# Mutating a minibinder against a phage portal protein

The target is a phage portal protein from the Terrabacteria group, or possibly one domain of it.

Target: MLTDYALERQTNALDTLFTSAEIEINGMTKTMELLKIRNSASMITFLIRVPENETGLITKRIIRDREGVVIWQDNVEVNKGIRELALSIPIELKWKVGETN

Starting binder: SIFILIIVKLNDIYLYIDQDGNVIIRDENGVRISEEDEEELKEYVSEKIKEVLMKELEEFLEELEEAS

Predicted structure:
Amino acid sequence: MLTDYALERQTNALDTLFTSAEIEINGMTKTMELLKIRNSASMITFLIRVPENETGLITKRIIRDREGVVIWQDNVEVNKGIRELALSIPIELKWKVGETN
Amino acid sequence: SIFILIIVKLNDIYLYIDQDGNVIIRDENGVRISEEDEEELKEYVSEKIKEVLMKELEEFLEELEEAS
Repeated sequence: MLTDYALERQTNALDTLFTSAEIEINGMTKTMELLKIRNSASMITFLIRVPENETGLITKRIIRDREGVVIWQDNVEVNKGIRELALSIPIELKWKVGETN
Repeated sequence: SIFILIIVKLNDIYLYIDQDGNVIIRDENGVRISEEDEEELKEYVSEKIKEVLMKELEEFLEELEEAS
């Protein structure tokens, strides 16, 4: 219970931090809708929604904070057709507590 | 002494962040991935993400000491 409280606080901080999303598609960086699904107290999934009219090769995902600073950036290789696509970034936080001498 | 690891699950990869902010990446079997892949993945997790997670952990630990 106490650990769940701390994990929830950390997950809430991530929710607040992740503010806007961009993709690199066909060599061009474009802003996309960022959606958030809170799966549990300690798990949140960020979705980058790529609408039907965006097609081509997606090579990068970028998330920025409220001040516009890049806080997450990864490389991908997704061929996007005409159907809407959601690119998911699932983040689950866990604590592992142990002892050392 | 007691240590706490913050585990960030990303698909089938687990990032372990210790109390000093060091990051170790392991696959779903607990096996450490290659050094080249590890360095690339570490770059995806910004210092600001680590700072936010560590700040909440530190504040929680302080609250536990004050409550005891």

The structures and binding effects described here, however plausible, are computed predictions rather than measurements.

## 1. K48S

Lys48, in the binder's second helix, forms a salt bridge with target Asp65 and rests against Ile71. Is K48S a predicted improvement over the starting baseline?

Result: No, it is on par, and the baseline stays. Ser48 keeps only the Ile71 contact, suggesting that the salt bridge adds little in this design.

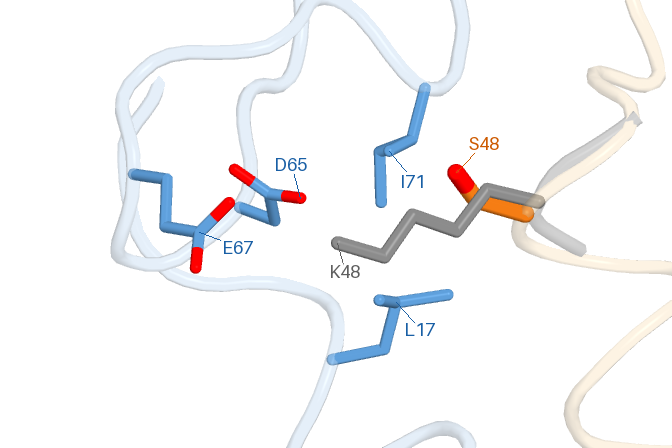
K48S, with the old side chain gray, the new one orange, and target Leu17, Asp65, Glu67 and Ile71 blue. Dashes in these pictures mark polar contacts in a single prediction; some don't hold up in repeat predictions, and the text doesn't count them.

## 2. L5T

Leu5, in the binder's first strand, pairs with target Lys96 through backbone hydrogen bonding. Does L5T favor or disfavor binding?

Result: It favors predicted binding and becomes the baseline. Thr5 keeps the pairing, while binder Tyr44 loses contact with target Asp74. The contacts do not explain the gain, though threonine's preference for strands may help.

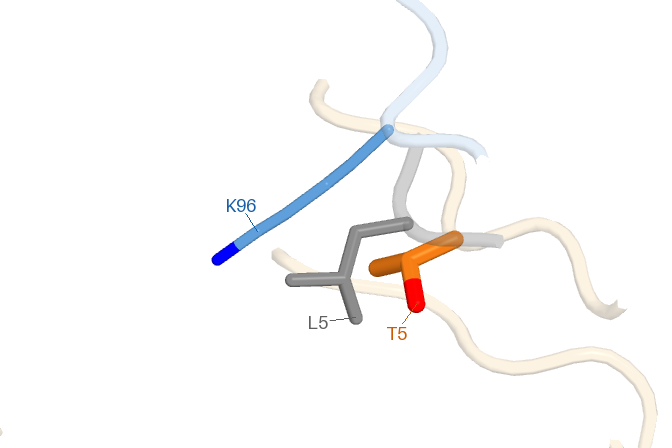
L5T beside target Lys96.

## 3. F3Y/I6L/L10M/E43F

Binder Phe3 lies along target Gly98 to Thr100. In the binder's strand, Ile6 touches target Trp95, and Leu10 touches target Trp72 and Ile91. Glu43, in its first helix, has no steady partner. Does F3Y/I6L/L10M/E43F give better affinity than the baseline?

Result: No, predicted affinity is poorer, and the mutations are dropped. Tyr3 keeps the old contacts and Phe43 reaches target Trp72 and Asp74. However, Met10 loses Trp72, and Leu6 trades Trp95 for target Gln10 and Leu93. Binder Phe60 also leaves Trp95, so looser packing around that ring may be responsible.

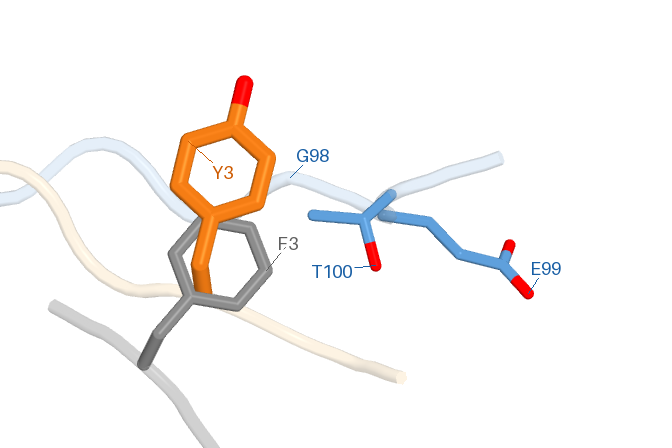
F3Y beside target Gly98, Glu99 and Thr100.

## 4. I6R

Ile6 extends from the binder's strand onto target Trp95. What is the expected binding outcome of I6R?

Result: Probably greatly diminished binding, so Ile6 stays. The mutant cannot be placed reliably on the target, leaving its contacts unknown. A long, charged side chain may fit poorly beside the tryptophan.

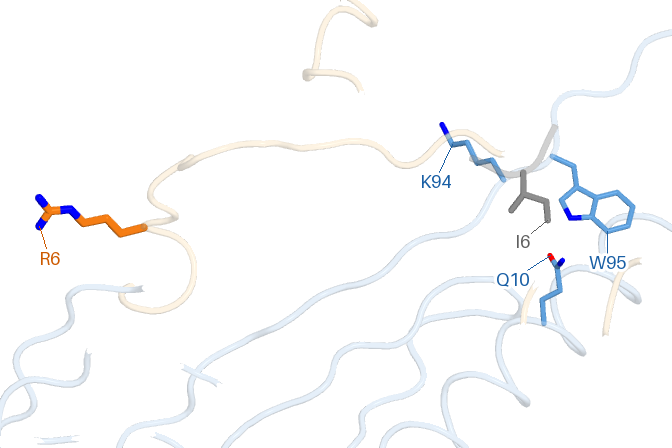
I6R laid onto the earlier design's pose, near target Gln10, Lys94 and Trp95.

## 5. L10I/Y44N

Binder Leu10 touches target Trp72 and Ile91. Tyr44, in the binder's first helix, has packing and backbone pairing with target Gln73 and hydrogen-bonds to Asn75. Is L10I/Y44N an improvement?

Result: Yes, a predicted improvement, and both mutations carry forward. Ile10 keeps both partners, while Asn44 holds Gln73 but loses Asn75. Isoleucine may steady the strand, or the smaller asparagine may fit better, but their effects cannot be separated.

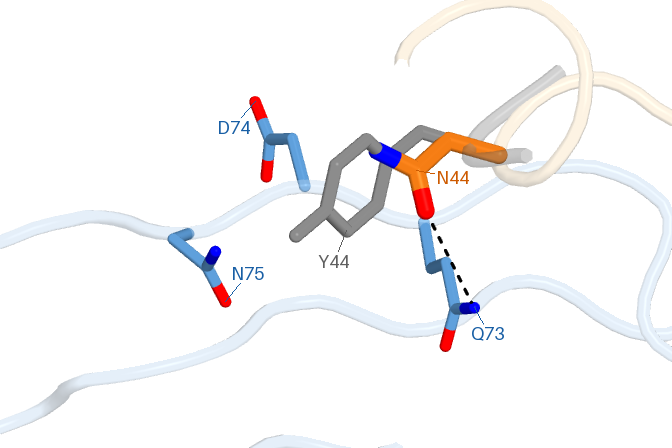
Y44N beside target Gln73, Asp74 and Asn75.

## 6. I7V

Binder strand residue Ile7 leans on target Lys94 and pairs with its backbone. Does I7V favor or disfavor binding?

Result: It is predicted to do neither, so Ile7 stays. Val7 keeps those contacts and, along with binder Tyr16, reaches target Lys96. Binder Asn11 gains a hydrogen bond to target Asp74. Either branched side chain seems to suit the strand, and added contacts need not help.

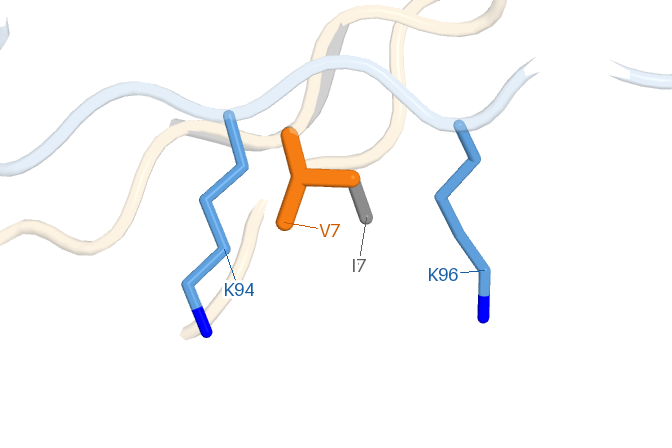
I7V beside target Lys94 and Lys96.

## 7. N44L/I49V

Binder Asn44 pairs with the backbone of target Gln73, while Ile49, in the second helix, touches target Phe18. Does N44L/I49V give better affinity?

Result: No, computed affinity is poorer, and the baseline stands. Leu44 shifts to target Trp72 and Asp74, and Val49 to target Leu17 and Ile71. Backbone pairing with target Gln73, Ile71 and Pro90 disappears, which probably outweighs the new packing.

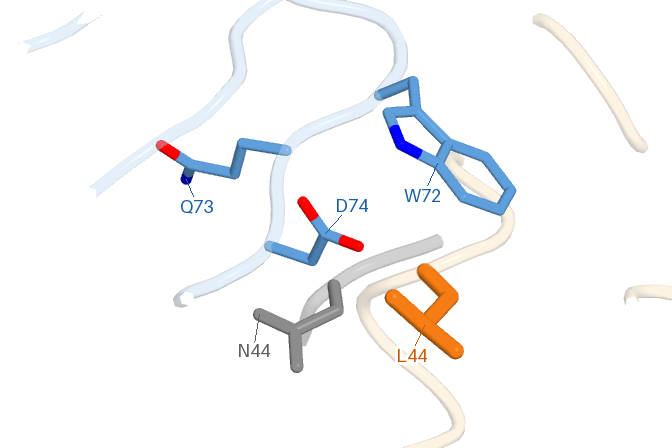
N44L near target Trp72, Gln73 and Asp74, with the old binder laid onto the new pose.

## 8. E63V

Glu63, late in the binder's second helix, forms a salt bridge with target Arg9. What is the expected outcome of E63V?

Result: Probably unchanged binding, so Glu63 remains. Val63 has no lasting contact, while binder Phe60 gains target Thr3. Binder Glu56 and Glu59 also pair with Arg9, which may make this bridge dispensable.

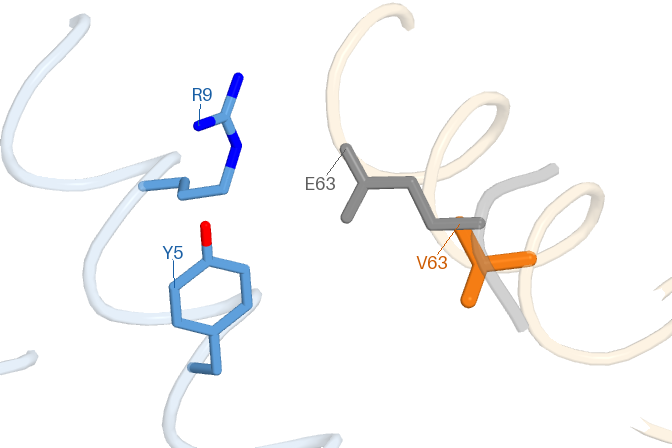
E63V beside target Tyr5 and Arg9.

## 9. S1M/T5L/I7V/N44I

Binder Ser1, Thr5, Ile7 and Asn44 pair with the backbones of target Thr100, Lys96, Lys94 and Gln73, respectively. Is S1M/T5L/I7V/N44I an improvement?

Result: No, it is a predicted step backward and is discarded. Met1 keeps its backbone pairing but loses serine's additional hydrogen bond to Thr100. Leu5 and Val7 gain packing against Lys96, while Ile44 leaves Gln73 and only grazes target Ile71. Losing Gln73 and undoing L5T are both plausible causes.

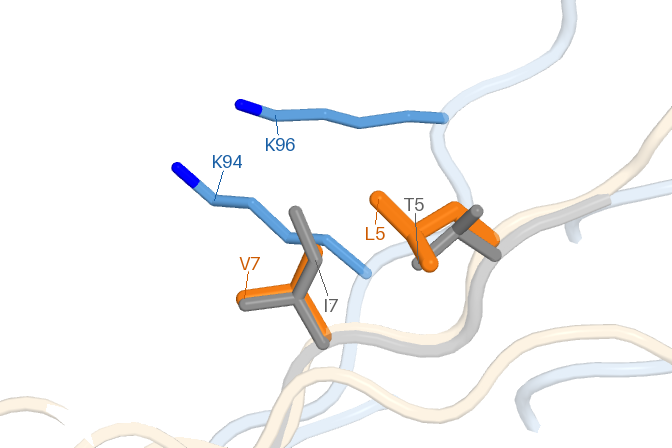
I7V and T5L beside target Lys94 and Lys96.

## 10. V45F

Val45, in the loop between the binder's helices, only brushes target Ile71 and Trp72. Does V45F favor or disfavor binding?

Result: It favors modelled binding and joins the baseline. Phe45 settles against Trp72, its aromatic ring probably filling space that valine cannot reach.

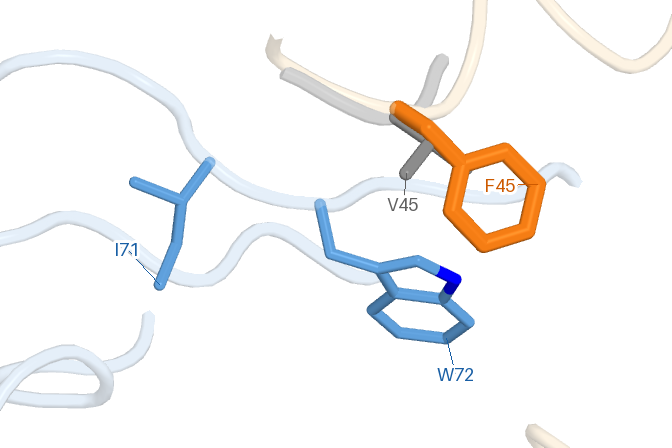
V45F beside target Ile71 and Trp72.

## 11. F3N/I6T/E51D/E58D

Binder Phe3 pairs with the backbone of target Gly98, and Ile6 touches target Trp95. Glu51 and Glu58, in the binder's second helix, lack steady target contacts. Does F3N/I6T/E51D/E58D give better affinity?

Result: Yes, better predicted affinity, making this the baseline. Asn3 keeps the pairing, and neither aspartate engages the target. Thr6 retains Trp95 and adds a hydrogen bond to target Gln10. That bond could explain the gain, although no mutant isolates it.

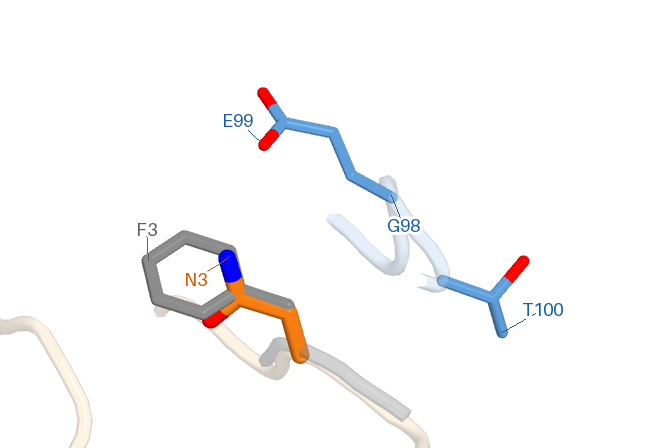
F3N beside target Gly98, Glu99 and Thr100.

## 12. N44S

Binder Asn44 both nestles against target Gln73 and pairs with its backbone. What is the expected outcome of N44S?

Result: Probably diminished binding, so Asn44 stays. Ser44 keeps the pairing and adds a hydrogen bond to the Gln73 backbone, but loses the packing. Asparagine's larger contact surface appears to be worth more than the extra bond.

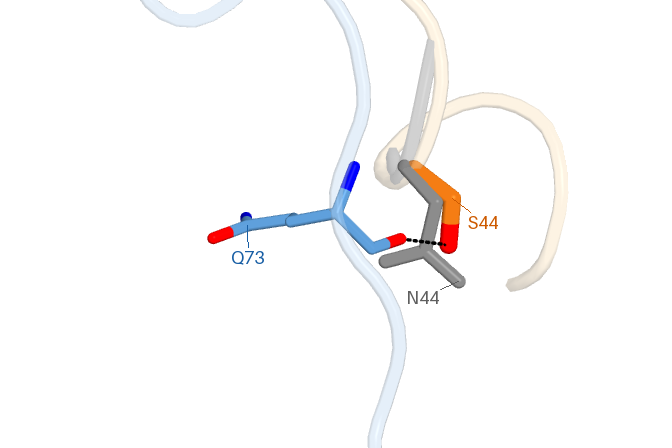
N44S beside target Gln73.

## 13. F45A

Binder loop residue Phe45 lies against target Trp72. Is F45A an improvement over the baseline?

Result: No, predicted binding takes a step backward, and Phe45 stays. Ala45 still touches Trp72, but a methyl group presumably covers much less of it. This agrees with phenylalanine's advantage over valine.

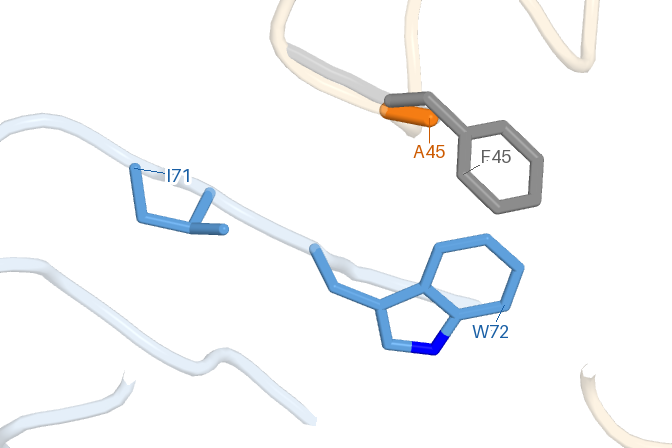
F45A beside target Ile71 and Trp72.

## 14. N44A/K48P/L53M/L57K

Binder Asn44 holds target Gln73. In the binder's second helix, Lys48 now forms salt bridges with target Asp65 and Glu67 and touches Leu17 and Ile71. Binder Leu53 meets target Gln10 and Leu14, and binder Leu57 meets target Trp95. Does N44A/K48P/L53M/L57K favor or disfavor binding?

Result: It strongly disfavors predicted binding and is dropped. Ala44 loses its backbone pairing, as does binder Ser46, and Pro48 loses the salt bridges. Met53 adds target Leu93, while Lys57 stays against Trp95. Lost pairing, a proline in the helix and a charge in a hydrophobic patch could all contribute.

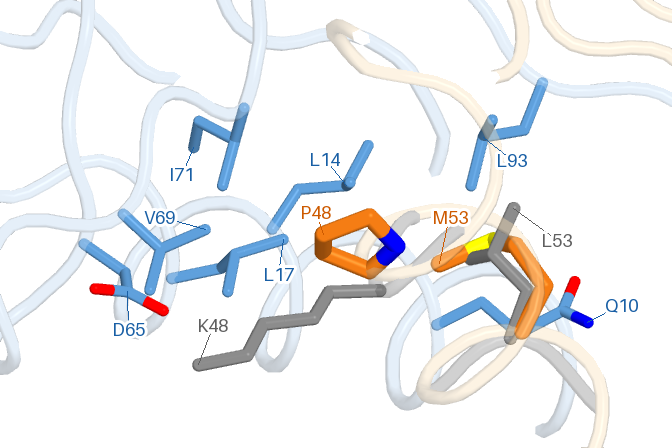
K48P and L53M among target Gln10, Leu14, Leu17, Asp65, Val69, Ile71 and Leu93.

## 15. K48V/L57F

Binder Lys48 contacts target Leu17, Asp65, Glu67 and Ile71, while binder Leu57 rests on target Trp95. Does K48V/L57F give better affinity?

Result: No, computed affinity is far poorer, and the baseline holds. Val48 retains only Leu17, Phe57 still meets Trp95, and binder Ile49 loses target Phe18. Since K48S is neutral in the starting design, lost salt bridges may not be the whole explanation. Valine may weaken the helix, or phenylalanine may crowd Trp95.

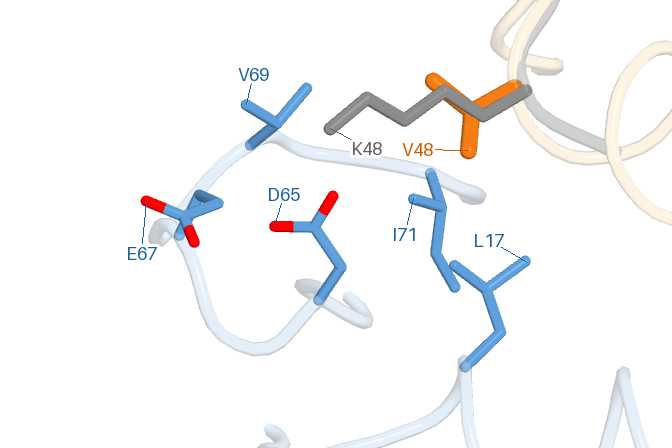
K48V beside target Leu17, Asp65, Glu67, Val69 and Ile71.

## 16. L57D

Binder Leu57 makes a hydrophobic contact with target Trp95. What is the expected outcome of L57D?

Result: Probably much weaker binding, so Leu57 stays. Asp57 leaves Trp95 and hydrogen-bonds to target Gln10, while binder Phe60 loses target Tyr5. The new bond probably cannot repay the lost packing and the cost of partly burying a charge.

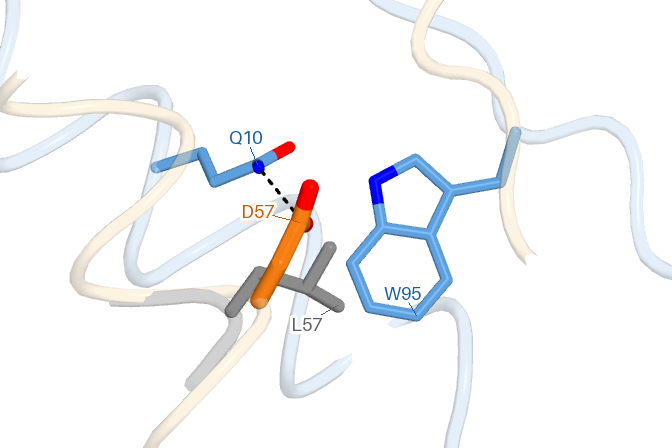
L57D beside target Gln10 and Trp95.

## What the predictions favor

The best design is mutant 11, which carries F3N/L5T/I6T/L10I/Y44N/V45F/E51D/E58D and is predicted to bind far better than the starting binder.

Final binder: SINITTIVKINDIYLYIDQDGNVIIRDENGVRISEEDEEELKENFSEKIKDVLMKELDEFLEELEEAS

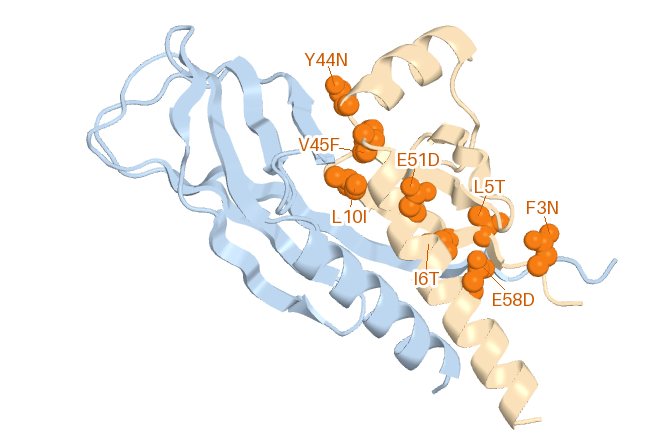
The final complex, with the target pale blue, the binder pale orange and side chains that differ from the start as orange spheres.

The predictions favor a binder whose positions 3, 5, 7, 9 and 11 pair with the target backbone from Gly98 to Pro90. Beta-branched side chains suit this strand: threonine at 5, isoleucine or valine at 7 and, on the evidence of combined mutations, threonine at 6 and isoleucine at 10.

Along target Ile71 to Gln73, they favor backbone pairing by binder Asn44 and Ser46, with a large aromatic side chain at 45 against target Trp72. The binder's second helix supplies hydrophobic packing through Ile49, Val52, Leu53, Leu57 and Phe60, the last two covering target Trp95. Its glutamates meet target Arg9, although Glu63 appears dispensable.

The predictions disfavor arginine at binder position 6, aspartate at 57, a small side chain at 45, and changes at 44 that give up packing or pairing with target Gln73.